# Editing a minibinder against a DUF2795 protein

Our target is a DUF2795 domain-containing protein from Actinomycetota.

Target sequence: MEYGSFRAEEFGDLQRLIDGLFYDRHAIDRLDLIVQAEILDLAPDLMEIVNLLPPGYYDRQSLCDQLNSALAAHGWGAVYGTVE

Starting binder: DGVDYPRFPNQLYRLLRDIMSGEGAEEAFYEIISILDEAIAEASPEKAEHMERFREAMENYLEIFLSNGGHLSEEVKQQILKDAREFVKALQQ

Predicted complex (target, then binder):
């Protein structure tokens, strides 16, 4: 079991990012995601996961699926949990 | 405060996306300034101070944008995002 270079509070910023993106929208593109992630000042390892996402159009479920897949690939899903 | 998550910051994020893309950037600058003017009139003095500083920064970046034929360098874009980050953090205190 491996920890990222971030704390549980910093992991919560990822959920806040998702909530903010979809507050009043059903879908966003990658540029929306990057801009908001930069402003939220995600921990470097979390920002790396966001940067790994391919170009495209995301609804909430597809974004969470991609982020959770990346978290699992880093072994962080078991330690920190998932986003929804 | 931070509990009204966060209608104002979501408008800001979308307008900043337009600025970063260059599509509709001039209109986005003016809309950000307009939203800030409205928000300043209703904000606590502490939050109004942060809004006024960010508003001034947006006016300065708009001037740079217009002076450079509707273009922003990557360096200026990164500075805009840094100022936005500091502003959003200040509103959440």
């Amino acid at each position: 079991m491996e920890y990222g270079s971030f704390r549980a509070e910093e992991f919560g910023d990822l959920q806040r990012l998702i909530d903010g993106l979809f507050y009043d929208r059903h879908a966003i593109d990658r540029l929306d995601l990057i801009v908001q992630a930069e402003i939220l000042d995600l921990a470097p390892d979390l920002m790396e996961i966001v940067n790994l996402l391919p170009p495209g159009y995301y609804d909430r479920q597809s974004l969470c699926d991609q982020l959770n897949s990346a978290l699992a690939a880093h072994g962080w899903g078991a330690v920190y949990g998932t986003v929804e | 405060d931070g509990v009204d998550y966060p209608r104002f910051p979501n408008q800001l994020y979308r307008l900043l996306r337009d600025i970063m893309s260059g599509e509709g950037a001039e209109e986005a600058f003016y809309e950000i300034i307009s939203i800030l003017d409205e928000a300043i009139a209703e904000a606590s003095p502490e939050k109004a101070e942060h809004m006024e500083r960010f508003r001034e920064a947006m006016e300065n970046y708009l001037e740079i944008f217009l002076s450079n034929g509707g273009h922003l360098s990557e360096e200026v874009k990164q500075q805009i995002l840094k100022d936005a980050r500091e502003f959003v953090k200040a509103l959440q205190q």

All the structures and binding outcomes we discuss are computed predictions, not measurements.

## R14Q

Our first candidate, R14Q, is predicted to be neutral against the template, our running best, which remains the starting binder. Arg14, on helix 1, forms a salt bridge with target Asp24 but also lies against the like-charged target Arg25. Glutamine keeps only the Arg25 contact, so lost attraction and relieved repulsion may cancel here.

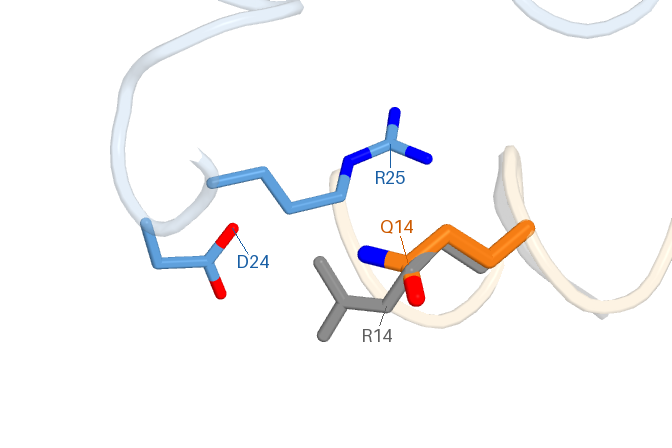
R14Q, with the old side chain gray, the new one orange, and target Asp24 and Arg25 blue. Each close-up shows one of several predicted models, with close polar atoms joined by dashes; only those that persist from model to model count as bonds in the text.

## E49R

E49R makes no appreciable difference in silico, and the template stands. This charge reversal sits on helix 3, where neither side chain holds a contact with the target.

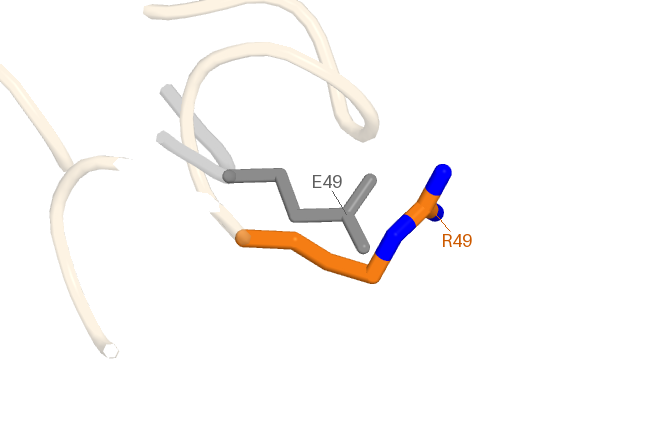
E49R, with no target residue close enough to draw.

## R17A

R17A is predicted to bind far worse. From helix 1, Arg17 pairs with target Asp29 and Asp32 and rests against target Leu31. Alanine has neither the charge nor the reach, which probably explains why this candidate cannot be placed reliably on the target.

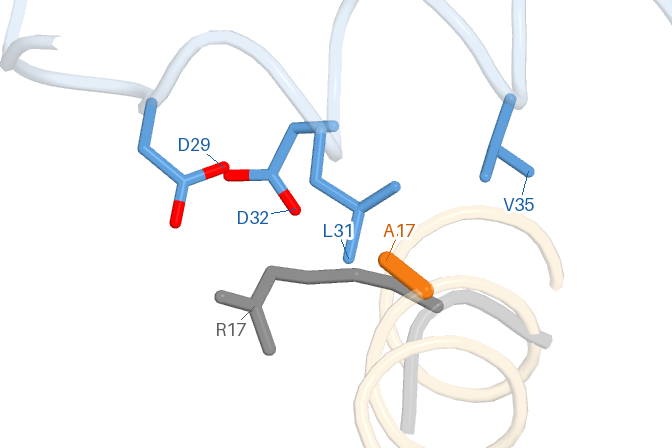
R17A with target Asp29, Leu31, Asp32 and Val35.

## N10E/Y13F/L16A

With N10E/Y13F/L16A, all on helix 1, we get a large predicted loss and an uncertain binding mode. In the template, Asn10 meets target Tyr23, Tyr13 covers target Gln36 and Ile39, and Leu16 grazes target Val35 and Ile39. Adding an acid near an acidic surface could hurt, as could shrinking the leucine, but we cannot separate the edits.

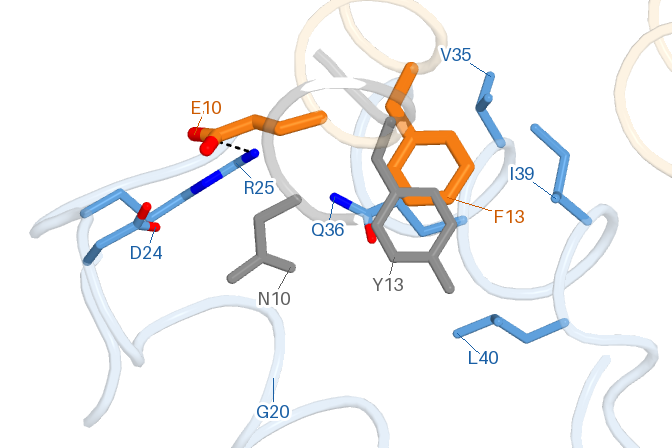
Y13F and N10E, with target residues including Asp24, Arg25, Gln36 and Ile39.

## Y5W/Y13I/R85K

Y5W/Y13I/R85K underperforms the template in silico. Trp5 loses the tyrosine's faint touch on the target, while Ile13 adds target Val35 to that position's partners. On helix 4, Lys85 keeps the salt bridges to target Glu38 and Asp41, but not arginine's hydrogen bond to the Glu38 backbone or its contact with target Ile39. Binder Leu81 and Ala84 also leave Ile39, although binder Leu16 reaches it. Helix 4 may be seated less well, but no single edit can take the blame.

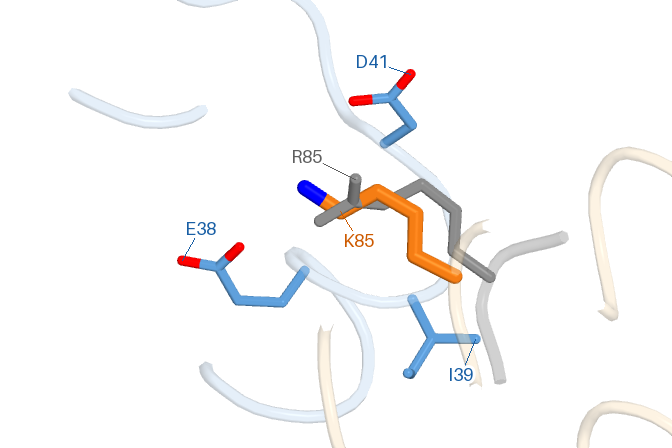
R85K with target Glu38, Ile39 and Asp41.

## Y13F

Y13F alone is predicted to bind better and becomes our template. Without its hydroxyl, the ring keeps target Gln36 and Ile39 and also reaches target Leu40, while binder Leu16 settles against Ile39. A nonpolar ring plausibly suits this largely hydrophobic patch. The earlier loss with N10E/Y13F/L16A therefore likely came from the other edits or from the combination.

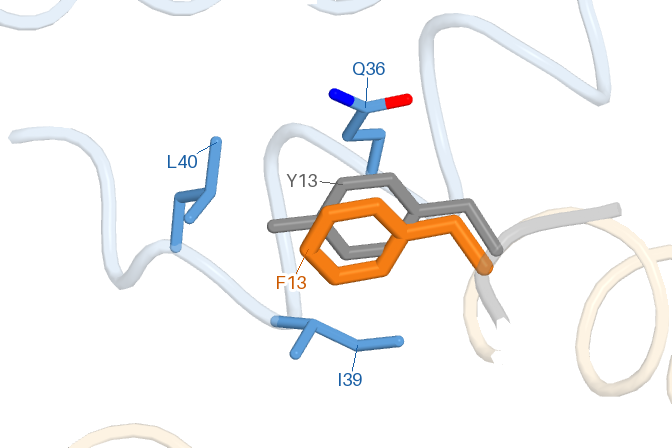
Y13F with target Gln36, Ile39 and Leu40.

## R14Q

On the Phe13 template, R14Q is computed to be strongly unfavorable, and no dependable complex emerges. Losing the salt bridge to target Asp24 may matter more now, but the contacts do not explain why the starting binder tolerates the same edit.

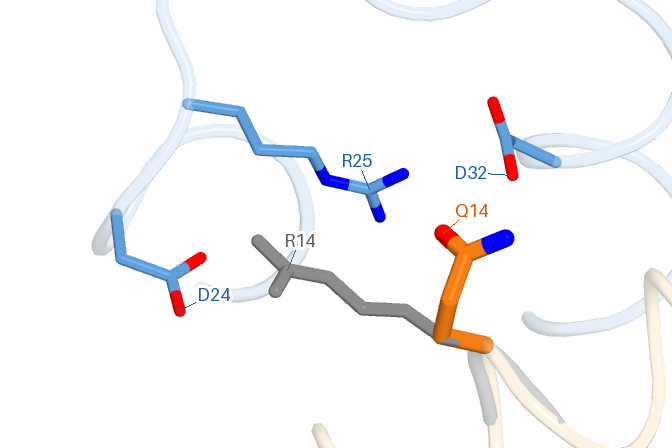
R14Q laid onto the template's pose, with target Asp24, Arg25 and Asp32.

## F65Y/F87L/Q92N

F65Y/F87L/Q92N brings a predicted gain, and we carry all three edits forward. Position 65 is on helix 3 and the others are on helix 4. None steadily touches the target before or after, so the contacts offer no explanation, and we cannot credit any one edit.

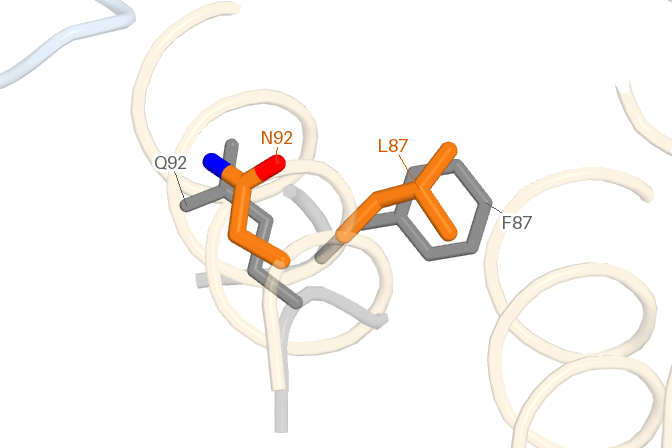
Q92N and F87L, with no target residue within drawing range.

## R14Q/M20I/Q79E

R14Q/M20I/Q79E is predicted to be highly deleterious. The binder shifts: Gln14 loses touch with target Asp24 and Arg25, and binder Lys89 loses its salt bridge to target Asp41. Where Met20 on helix 1 leans on target Val35, isoleucine only brushes target Ile39. Position 79, on helix 4, stays out of contact. The helix 1 edits are the likelier causes.

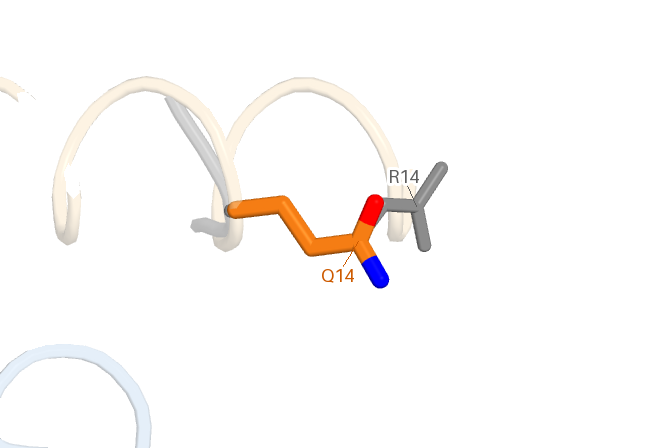
R14Q, with the old binder laid onto the new pose and no target residue near enough to draw.

## R14Q

R14Q by itself, on the current template, gives a large predicted loss. Arginine's pairing with target Asp24 is no longer possible, and the binder's placement becomes uncertain. This edit could thus account for the previous result on its own.

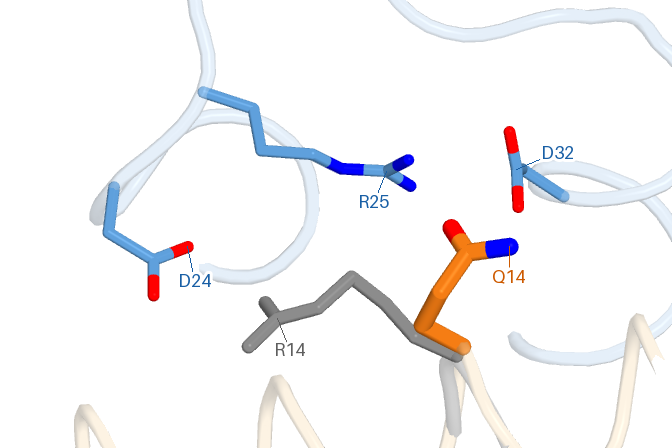
R14Q superimposed on the template's pose, beside target Asp24, Arg25 and Asp32.

## E52R

E52R is computed to be neutral, so we keep the template. Like position 49, this helix 3 site has no lasting target contact with either charge.

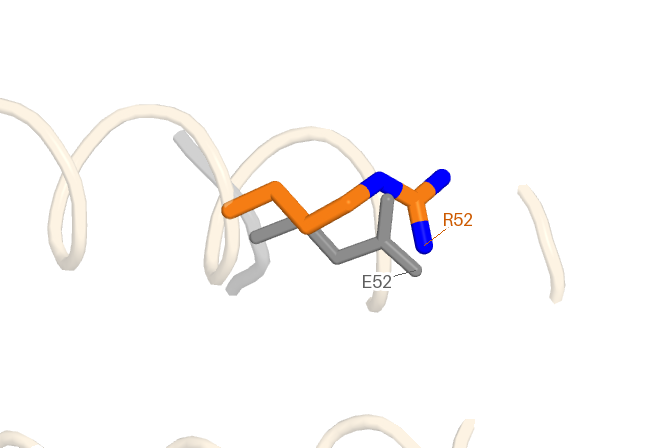
E52R, with no target residue close enough to appear.

## R14Q/S67A/K82E

R14Q/S67A/K82E underperforms by a wide margin in silico, leaving no trustworthy bound arrangement. Ser67 on helix 3 and Lys82 on helix 4 have no steady target partners, whereas Arg14 has target Asp24. Since R14Q alone suffices for such a loss, we learn little about the other two.

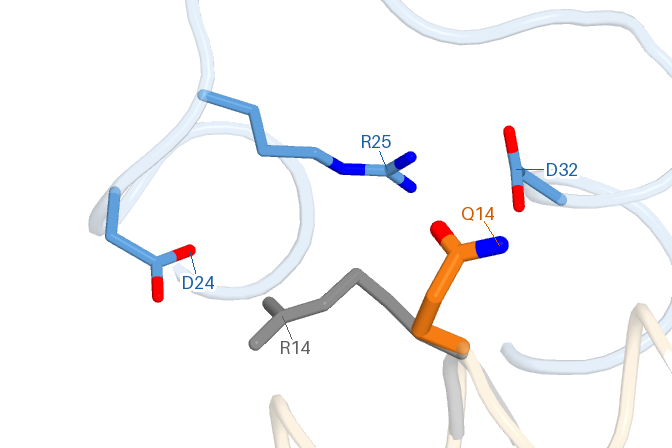
R14Q overlaid on the template's pose, with target Asp24, Arg25 and Asp32.

## F13L/L16Y/L81M

F13L/L16Y/L81M is predicted to bind much worse, and where it would sit is unclear. Binder Phe13, Leu81 and, more lightly, Leu16 all converge on target Ile39. Removing one ring, adding a bulky polar one and introducing a flexible methionine may together spoil that hydrophobic fit.

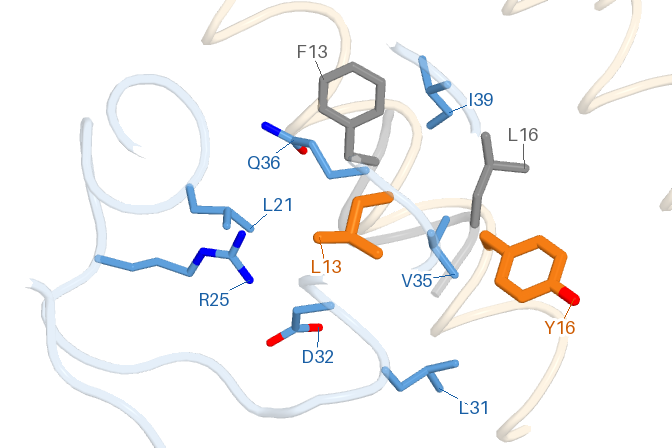
F13L and L16Y, with target residues including Val35, Gln36 and Ile39.

## R17H

For R17H, the result is a predicted loss. Histidine still lies against target Leu31 and Asp32 and hydrogen-bonds to target Asp29, but the salt bridges disappear. A shorter, mostly uncharged side chain seems only a partial substitute at this acidic site.

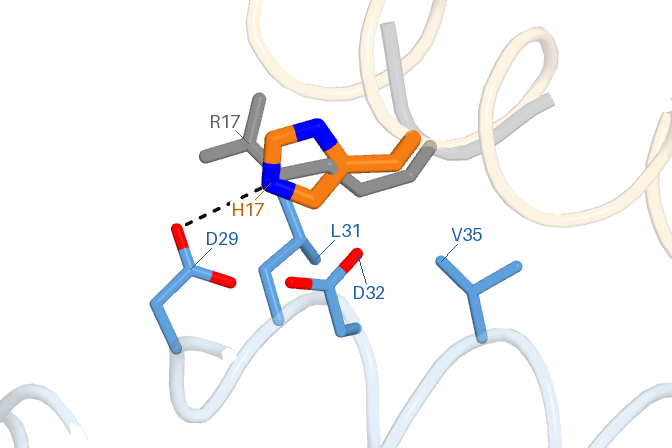
R17H with target Asp29, Leu31, Asp32 and Val35.

## M20I/Q78R/N92M

M20I/Q78R/N92M is computed to be unfavorable. Ile20 retains methionine's contact with target Val35. On helix 4, Arg78 loses glutamine's glancing touch on target Glu38, and position 92 remains out of contact. These small differences do not clearly explain the loss.

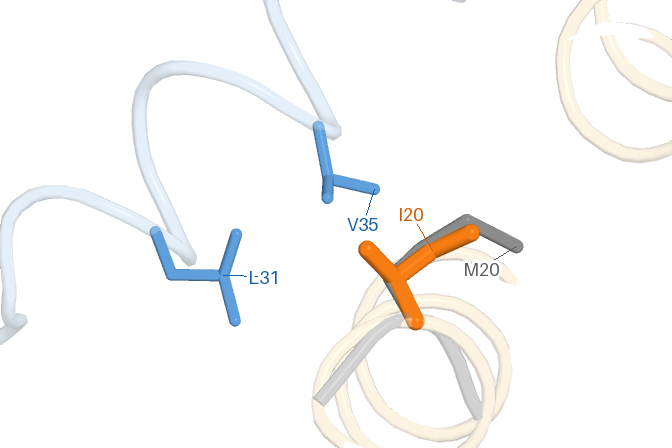
M20I with target Leu31 and Val35.

## P9L

P9L outperforms the template in silico and takes its place. Neither side chain at this helix 1 position holds the target, but neighboring Asn10 gains contact with target Tyr23 and a hydrogen bond to target Asp24. Replacing the rigid proline may let the backbone present Asn10 better.

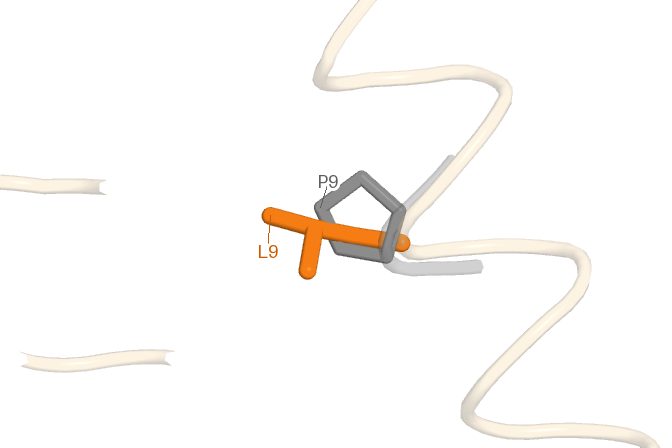
P9L, with no target residue near enough to show.

## R17Y

R17Y is predicted to be deleterious. Like histidine, tyrosine hydrogen-bonds to target Asp29 and lies against target Leu31 and Asp32, without salt bridges. Binder Pro6 also slips off target Tyr23. We can infer that filling this site does not replace its positive charge.

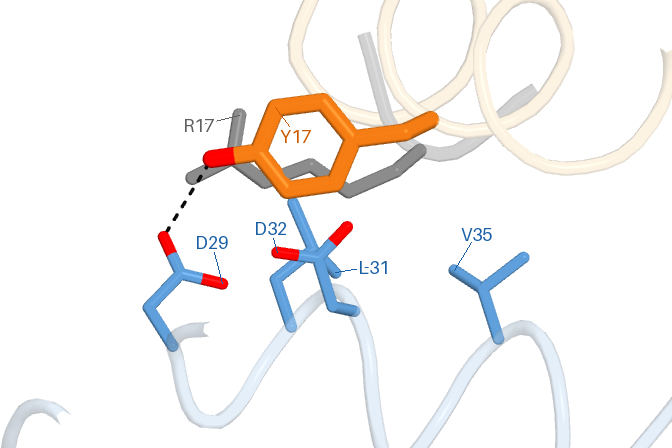
R17Y with target Asp29, Leu31, Asp32 and Val35.

## R17H/S21I/R85M

R17H/S21I/R85M produces a large predicted loss, with no reliable placement. It removes the charges that pair Arg17 with target Asp29 and Asp32, and Arg85 with target Asp41. It also enlarges Ser21, which skims target Leu31 from helix 1. The loss exceeds that of R17H alone, suggesting that one or both of the other edits add to it.

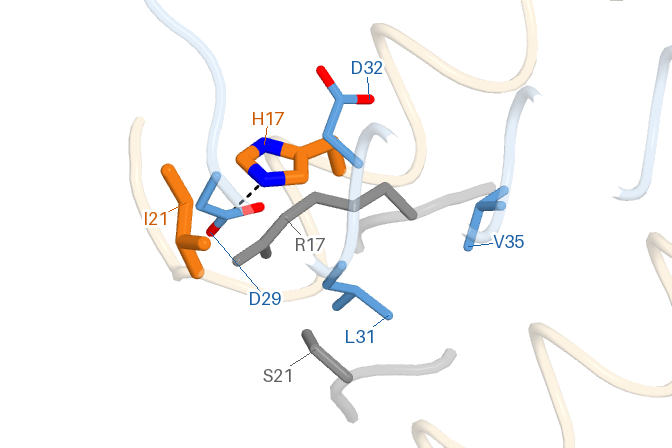
R17H and S21I with target Asp29, Leu31, Asp32 and Val35.

## P9L/Y13F/F65Y/F87L/Q92N

Our best design carries P9L/Y13F/F65Y/F87L/Q92N. It is predicted to bind far better than the starting binder, through a confidently modelled interface.

Final binder: DGVDYPRFLNQLFRLLRDIMSGEGAEEAFYEIISILDEAIAEASPEKAEHMERFREAMENYLEIYLSNGGHLSEEVKQQILKDARELVKALNQ

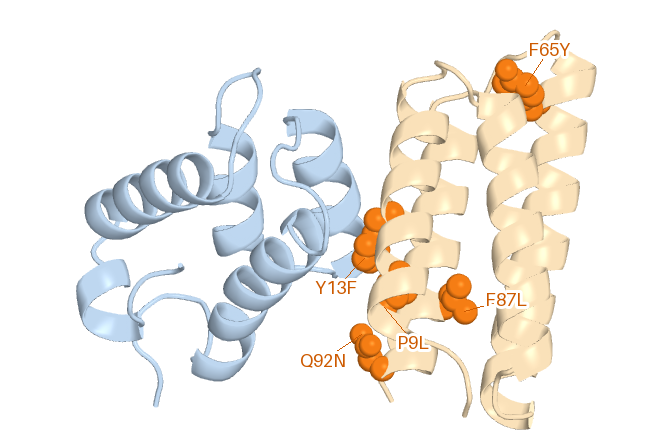
The final complex, with the target pale blue, the binder pale orange and side chains that differ from the start as orange spheres.

So what does this target want? The predictions favor a hydrophobic center flanked by arginines, presented by binder helices 1 and 4. Binder Phe13, Leu16, Leu81, Ala84 and Val88 gather around target Ile39, while binder Met20 covers target Val35. At position 13, phenylalanine is preferred to tyrosine.

Around that center, they favor binder Arg17 against target Asp29 and Asp32 and, in every Phe13 template where it is tested, binder Arg14 against target Asp24. Binder Arg85, which holds target Asp41 and the Glu38 backbone, also looks worth keeping, though we only see it changed alongside other edits. Leucine is preferred to proline at binder position 9, perhaps because it helps Asn10 engage target Tyr23 and Asp24.

The predictions argue against neutralizing the interface arginines or rebuilding several residues around target Ile39 at once, and they show no benefit from the charge reversals on helix 3. They also caution us that an edit tolerated on one template can be costly on the next.